# Fitting a minibinder to the strands of an LTD domain

A surface built from strands and short loops poses an awkward chemical problem. Greasy side chains, charges and exposed backbone lie close together, and a binder has to bury the first without cutting the others off from water or a partner. That was the problem facing a 90-residue minibinder for an LTD domain-containing protein from Ancylostoma.

The target: MSNLTSSIPSHNGVGENTTVGARVVLDLGPGVEMWMRLKNDGTEETVRYCGPGKTGPGCDQFIEVKTNETAFPESKVLIFPNGTLIFEKLTESDGVATYYSPQTKPRIFTNDDGTMWGLPPKQIYLALV

The starting binder: QIYSFFFRFFFFFLFGSLDDETIKEFVKDFAENLTMQLLILRDLGREIVRSGEPSEEQLEQFEELIEAIKESLSFMRKALERHREKKRRQ

Folding the sequences together gives this model.
């Protein structure tokens, strides 16, 4: 007997095509508990880890930052304090969106002469086919 | 209007040279980030094609992402050039 998944999300800021109904795992790395997503129409939504077993809008469902309204269609997420966010069954409300966190940091290096450079913070784009 | 929607490279543009292990990591992260940017560009392009008359916001988003991609390409090319220059001096 086999379990089938329609997609495996990339880590390190890679986007992937996915489908409604798929199980999707996102990982922004350790220490990430607050997630943001930006939809192409400019809508910004958020969810955060609220503690073990906690549920409700903003804890296991994305809410729109400006309105506190729950995302539609309704989609429950599994969120963990280790930087993992899981959709057991992706909905249309979850896709065509860039996932990121204010808790991710650019990776910064200092050269010998005191100048600095860095890589952008990790982001994940979920595309729907 | 929202123009800060995607990965505009808000990273430090100060460069030094990179060692072999760091340049490998840089190349990997660049390629993954570019893939993400191109998927976003594809979807914005699809929206523009589907609209009968593209909005100013759609066109501005598309152009902004093109500029972000150009910056990413320029950034990676400069990093590779500096790494190759460092190797020639060793």
């Amino acid at each position: 007997m086999s379990n089938l998944t329609s997609s495996i999300p990339s880590h390190n800021g890679v986007g992937e095509n996915t489908t409604v109904g798929a199980r999707v795992v996102l990982d922004l790395g350790p220490g990430v508990e607050m997630w943001m997503r930006l939809k192409n129409d400019g809508t910004e939504e958020t969810v955060r880890y609220c503690g073990p077993g906690k549920t409700g809008p903003g804890c296991d469902q994305f809410i729109e930052v400006k309105t506190n309204e729950t995302a539609f269609p309704e989609s429950k997420v599994l969120i963990f304090p280790n930087g993992t966010l899981i959709f057991e069954k992706l909905t249309e409300s979850d896709g065509v969106a860039t996932y990121y966190s204010p808790q991710t940091k650019p990776r910064i290096f200092t050269n010998d002469d005191g100048t600095m450079w860095g890589l952008p913070p990790k982001q994940i784009y979920l595309a729907l086919v | 209007q929202i123009y800060s929607f995607f990965f505009r490279f808000f990273f430090f543009f100060l460069f030094g040279s990179l060692d072999d292990e760091t340049i490998k990591e840089f190349v990997k992260d660049f390629a993954e980030n570019l893939t993400m940017q191109l998927l976003i560009l594809r979807d914005l392009g699809r929206e523009i094609v589907r609209s009968g008359e593209p909005s100013e916001e759609q066109l501005e988003q598309f152009e902004e992402l093109i500029e972000a991609i150009k910056e990413s390409l320029s950034f990676m090319r400069k990093a590779l050039e500096r790494h190759r220059e460092k190797k020639r001096r060793q």

Every structure here was computed, and every verdict on binding is a prediction from a modeled interface, with nothing measured. Each variant was made from the running best and compared with it. Replaced residues always belong to the binder, and the residues they touch belong to the target.

## 1. I2M, T22I, L39R

We begin with loop residue Ile2, which grazed Gly42, and two residues of helix 2: Thr22, against Trp117, and Leu39, against Gly15 and Tyr125. These changes seemed to hurt predicted binding badly. No reliable pose emerged. A charge beside Tyr125 may have been costly, but any of the replacements could have contributed.

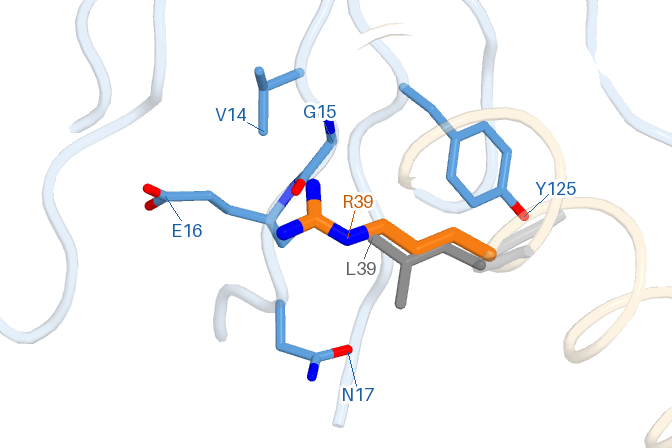
L39R on the earlier pose near Gly15 and Tyr125, with the old side chain gray, the new one orange and target residues blue. Dashes in these pictures mark polar contacts in a single prediction; the discussion ignores those that don't recur across predictions.

## 2. L14D, G16A, F75H

Leu14, in the binder's strand, brushed Met116 and Trp117, and Gly16 brushed Asn111. Phe75, in helix 3, had no lasting partner. The expected effect on affinity was negligible. Asp14 grazed Thr115, Ala16 stayed near Asn111 and His75 made no steady contact, so little seemed to be at stake.

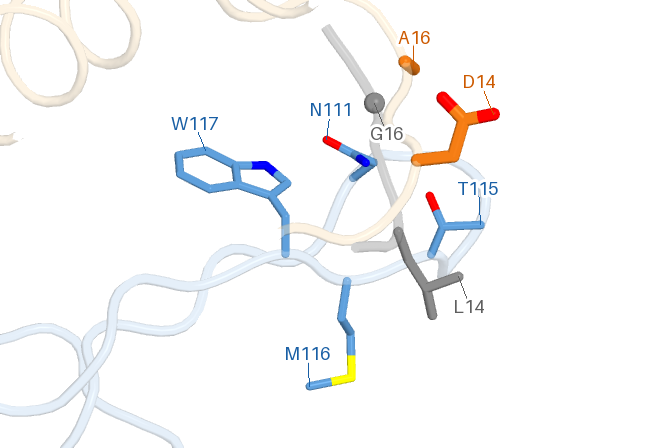
L14D and G16A with Asn111, Thr115, Met116 and Trp117.

## 3. F75V

Now the unpartnered Phe75 alone became valine. Scored against the target, this variant showed a predicted gain in affinity and became the running best. Val75 only skimmed Trp117, but the binder's Ala79 now met that ring and its Phe26 reached Phe109, while its Thr22 left Trp117. Removing bulk probably let the helices settle differently.

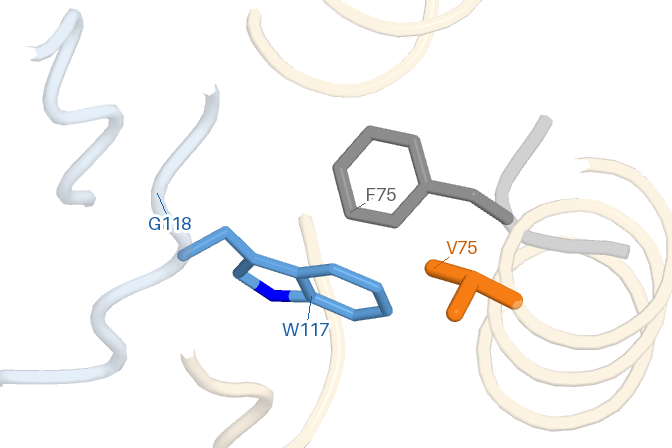
F75V beside Trp117 and Gly118.

## 4. F9G

Phe9, in helix 1, lightly touched Leu119 and Pro120. The F9G change seemed to hurt predicted binding, and the model found no dependable pose. Such light contacts hardly explain that, though glycine may have loosened the helix.

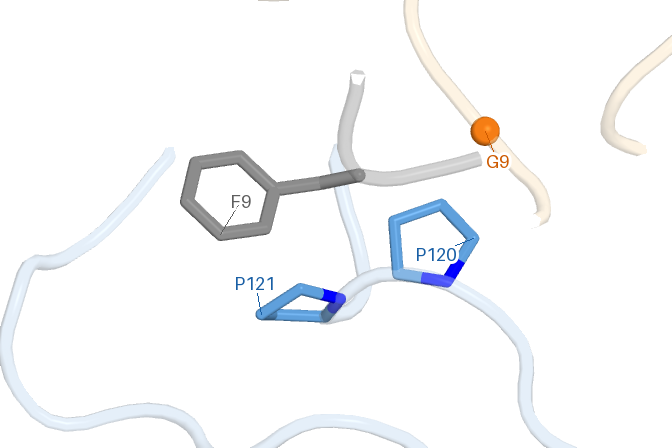
F9G on the earlier pose near Pro120 and Pro121.

## 5. F26D

Phe26, in helix 2, nestled among Phe109, Trp117 and Leu119. The computed effect of F26D on affinity was strongly detrimental, with no convincing complex. A small carboxylate presumably could neither fill that oily space nor stay hydrated there.

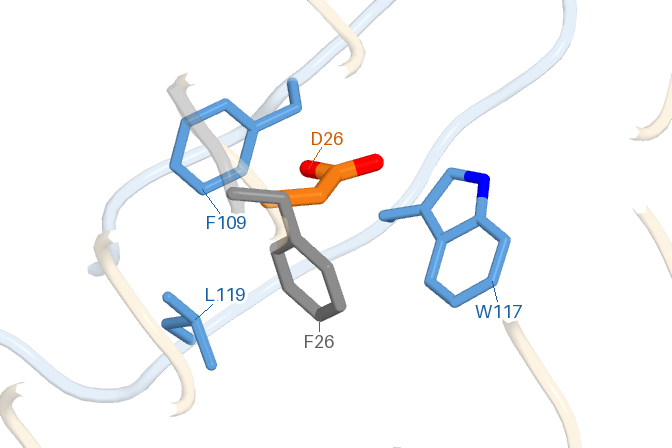
F26D on the earlier pose with Phe109, Trp117 and Leu119.

## 6. N33D, T35R, Q61R

In helix 2, Asn33 grazed Val14 and Thr35 had no steady partner, while Gln61 in helix 3 brushed Asn40. This variant brought a large predicted gain and became the running best.

Asp33 formed a salt bridge with Arg107. Arg35 hydrogen-bonded to the backbone of Gly15, and Arg61 to that of Asn40 and Asp41, as suits a long donor reaching for exposed carbonyls. The binder's Leu18 also picked up Phe109 and Thr110. The new polar pairings plausibly helped, though none was tested alone.

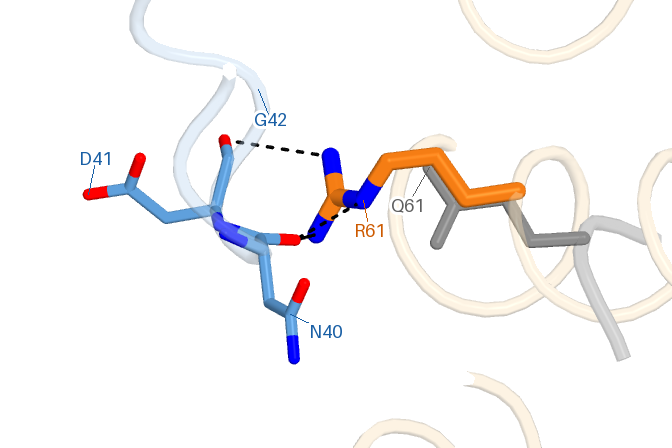
Q61R with Asn40, Asp41 and Gly42.

## 7. F13K, L18Q, L39K

Strand residue Phe13 rested on Trp117, loop residue Leu18 on Phe109, Thr110, Thr115 and Trp117, and Leu39 on Gly15 and Tyr125. The changes seemed to hurt modeled binding severely. No trustworthy pose remained, probably because so much nonpolar surface had turned polar at once.

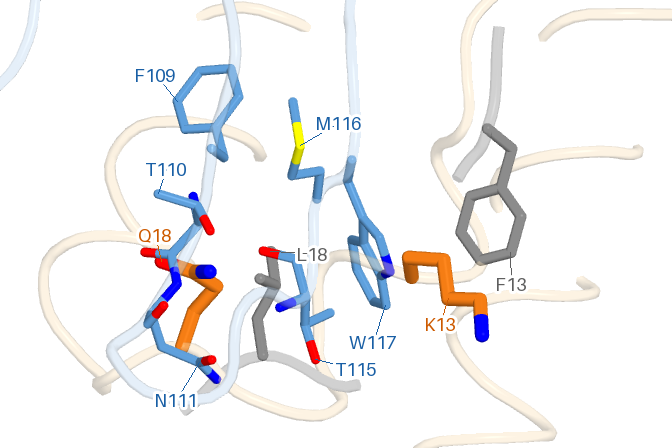
L18Q and F13K on the earlier pose near Phe109, Thr115 and Trp117.

## 8. D29A, I40A, A79W

Asp29 and Ile40, in helix 2, lay against Phe109 and Tyr125 respectively, and Ala79, in helix 3, against Trp117. The predicted effect on affinity was very detrimental. Ala40 and Trp79 kept those partners and Ala29 made only glancing contacts, but the pose shifted, pulling the binder's Leu18 off Phe109 and Thr110. The bulky tryptophan may have crowded the interface.

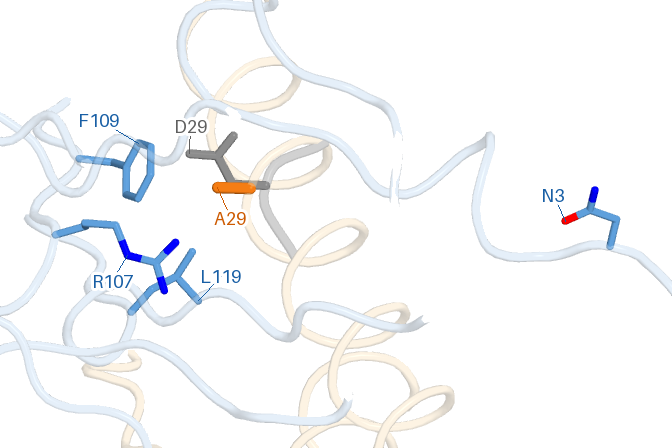
D29A with Arg107, Phe109 and Leu119.

## 9. S17A, L18I, A79V

Loop residue Ser17 made backbone hydrogen bonds with Asn111 and Thr115, next to Leu18 in its niche, and Ala79 touched Trp117. Computed affinity showed a large loss. Val79 kept Trp117, but Ala17 lost the hydrogen bonds and Ile18 retained only Trp117. The binder's Asp19 also approached the target's like-charged Asp112, suggesting a displaced loop.

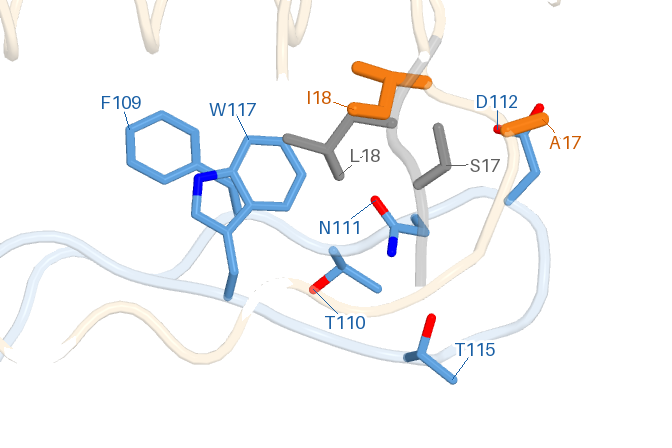
L18I and S17A with Phe109, Asn111, Asp112 and Trp117.

## 10. F9W, R35V

Phe9 skimmed Pro120 and Gln123, and Arg35 bonded to the Gly15 backbone. These changes seemed to do next to nothing for predicted binding. Trp9 settled onto Pro120, while Val35 had no lasting partner. Either the effects canceled or both were small.

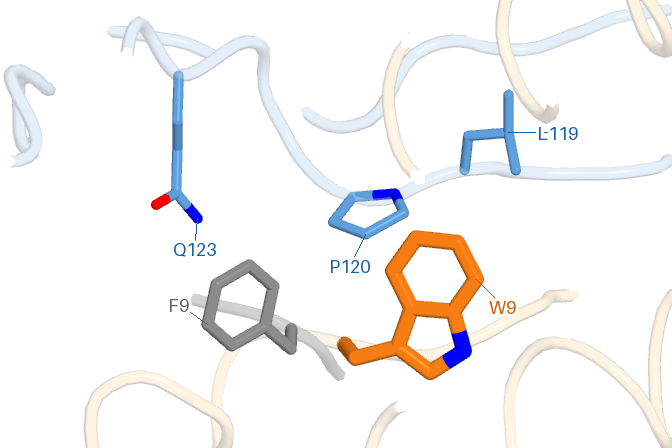
F9W with Leu119, Pro120 and Gln123.

## 11. L18E, F26I

Leu18 and Phe26 both leaned on Phe109 and Trp117, among other neighbors. The expected effect on affinity was sharply detrimental. The pose moved, leaving Glu18 just grazing Asp112 and Ile26 holding only Trp117. An acid and a smaller, branched side chain apparently could not cover the same hydrophobic patch.

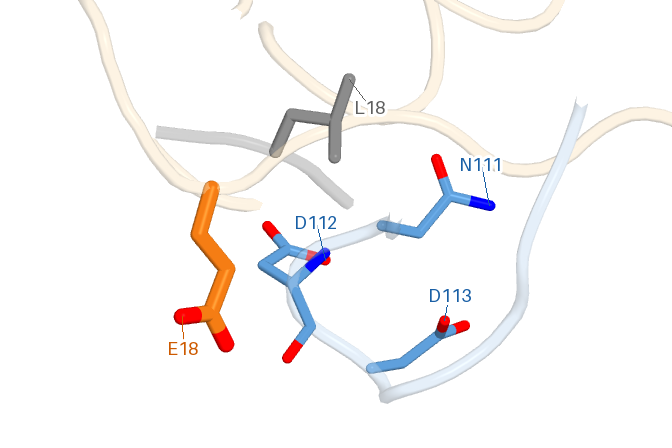
L18E near Asn111, Asp112 and Asp113, with the old binder laid onto the new pose.

## 12. E32Y

Glu32, in helix 2, hydrogen-bonded to His11. Variant E32Y gave no real change in predicted affinity. Tyr32 bonded to the Gln123 backbone instead, while the binder's Arg35 and Leu39 lost Gly15, in what looked like an even trade.

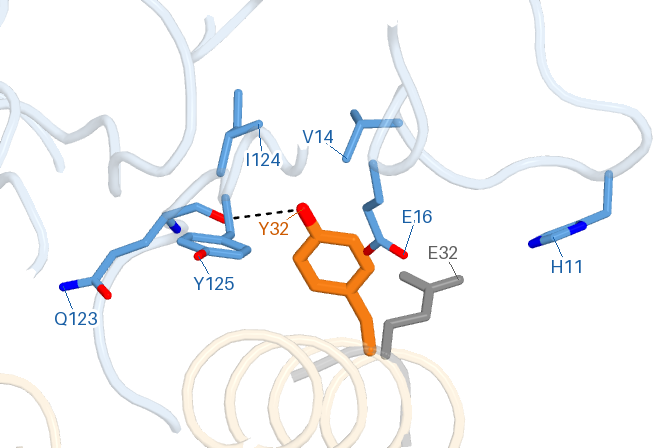
E32Y with His11, Val14 and Gln123.

## 13. F11L, L39R, A79L

Loop residue Phe11 brushed Gly118, Leu119 and Pro120, Leu39 lay on Gly15 and Tyr125, and Ala79 on Trp117. The changes seemed to hurt computed binding. Leu11 only grazed Gly118, and Leu79 kept Trp117. Arg39 kept both partners and bonded to Asn17 and the Gly15 backbone, which the binder's Arg35 released. Arginine could therefore fit at 39, and the contacts leave the loss unexplained.

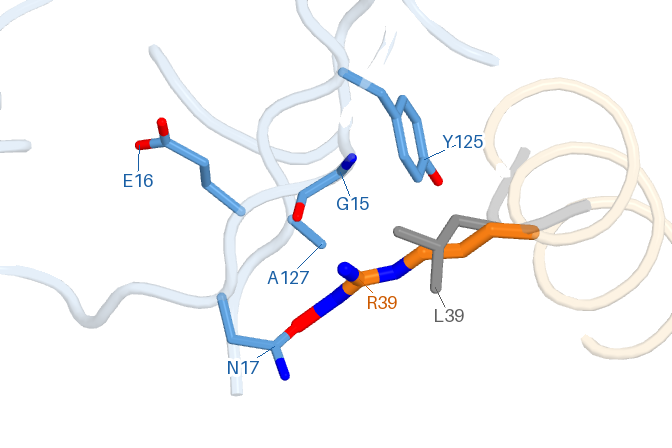
L39R with Gly15, Asn17 and Tyr125.

## 14. R8T, K28D, L39I

Arg8, in helix 1, made faint contacts that included Glu44 and Tyr100. Lys28, in helix 2, had no steady partner, and Leu39 sat on Gly15 and Tyr125. The modeled effect on affinity was detrimental. Neither Thr8 nor Asp28 engaged the target, Ile39 exchanged Gly15 for Glu16, and the binder's Arg35 lost its hydrogen bond. Losing positive charge near an acidic surface may also have mattered.

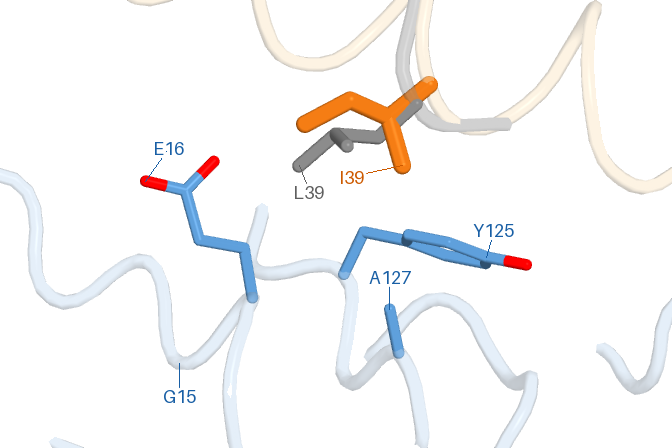
L39I with Gly15, Glu16 and Tyr125.

## 15. F9L, L44A, A79G

Phe9 grazed Pro120 and Gln123, Leu44 in helix 2 rested on Asn40, and Ala79 on Trp117. This variant came out with a predicted loss of affinity. Leu9 just reached Pro120, Ala44 lost its partner and Gly79 only skimmed Trp117. Shrinking them together likely thinned the packing.

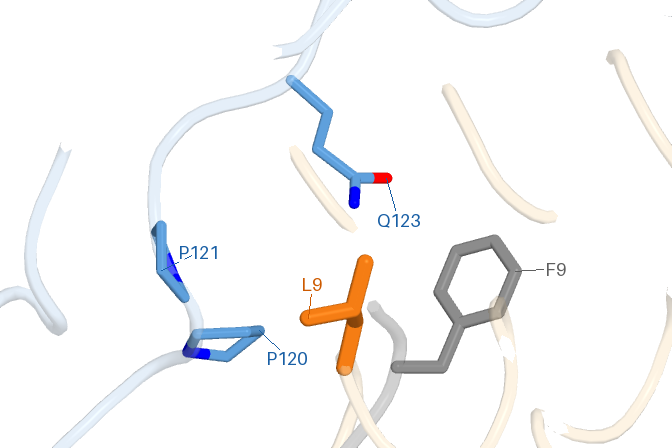
F9L with Pro120, Pro121 and Gln123.

## 16. L18I

Leu18, lodged among Phe109, Thr110, Thr115 and Trp117, was now the sole site replaced. The L18I change seemed to hurt predicted binding. Ile18 touched Asn111 and Trp117, and the binder's Asp19 again neared Asp112. Since these side chains are isomers, shape evidently mattered as well as greasiness.

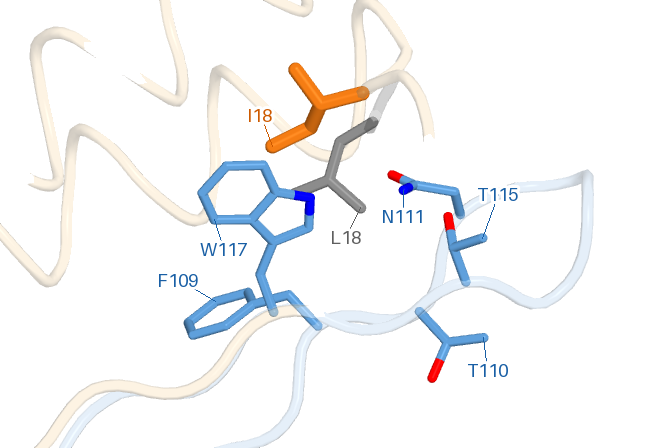
L18I with Phe109, Thr110, Asn111, Thr115 and Trp117.

## 17. F12Y, L14G

Loop residue Phe12 brushed Gly118 and Leu119, and Leu14 brushed Met116 and Trp117. The predicted effect on affinity was beneficial, making this the running best. Tyr12 lay against Leu119 and Pro120, while Gly14 kept its light contacts.

Elsewhere in the binder, Phe15 gained a backbone hydrogen bond to Trp117, Val75 closed onto that ring and Lys86 paired with the target's Asp113, although Phe13 and Ile23 left Trp117. The strand may have reseated, through either replacement or both.

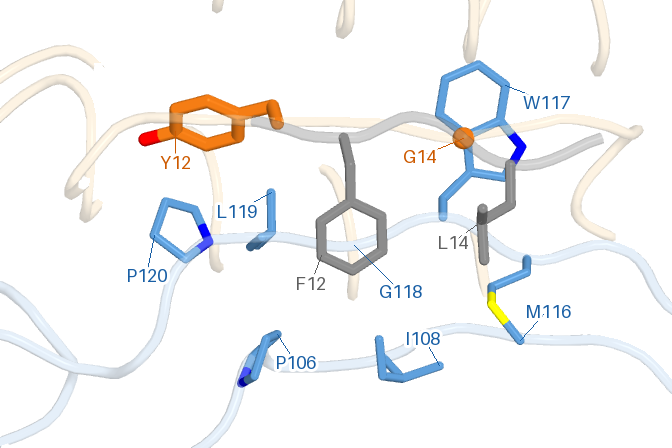
F12Y and L14G with Met116, Trp117, Leu119 and Pro120.

## 18. K28S, Q37R

Neither Lys28 nor Gln37, both in helix 2, had a steady partner. Against the target, this variant showed a loss in computed affinity. Ser28 stayed free, Arg37 grazed Pro120 and the binder's Phe30 lost Leu119. Those small shifts offer no clear explanation.

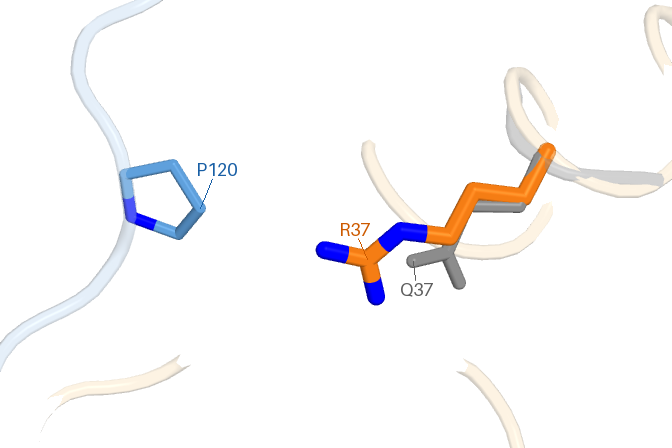
Q37R beside Pro120.

## What the target asks of a binder

The best design overall was variant 17, carrying F75V, N33D, T35R, Q61R, F12Y and L14G. Its predicted binding was far better than the start's, with a confidently modeled interface.

The final binder: QIYSFFFRFFFYFGFGSLDDETIKEFVKDFAEDLRMQLLILRDLGREIVRSGEPSEEQLERFEELIEAIKESLSVMRKALERHREKKRRQ

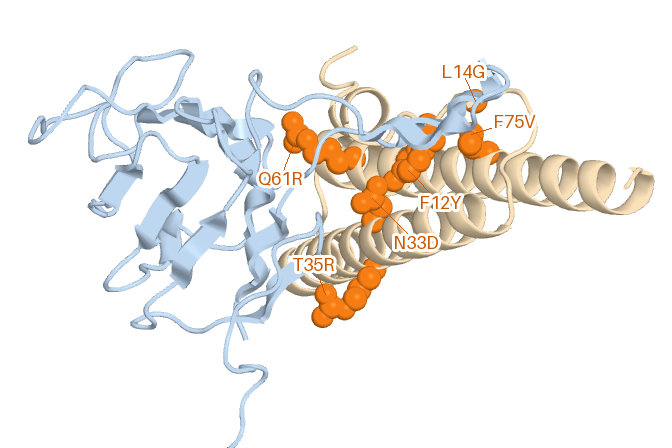
The final complex, with the target pale blue, the binder pale orange and side chains that differ from the start as orange spheres.

The predictions favored, above all, a close nonpolar fit over the target's Phe109, Trp117 and Leu119. On the binder, that meant leucine at 18, phenylalanine at 26 and small side chains such as Val75 and Ala79. Beside these, the binder's Phe13 and Phe15 paired backbones with the target's Gly118 and Met116, and aromatic rings at 9 and 12 covered the target's Tyr100, Leu119 and Pro120.

The binder's Met36, Leu39 and Ile40 formed a second nonpolar patch on the target's Tyr125. Around the rim, the models favored complementary charge: the binder's Asp33, Arg8 and Lys86 met the target's Arg107, Glu44 and Asp113, and its Arg61 reached the Asp41 backbone. Binder positions 32 and 35 looked more forgiving.

The predictions argued against aspartate at binder position 26, glycine at 9 and even isoleucine at 18. Polar residues at 18, replacements at 39 and 79, and bringing the binder's Asp19 near the target's Asp112 also accompanied losses, though always alongside other changes.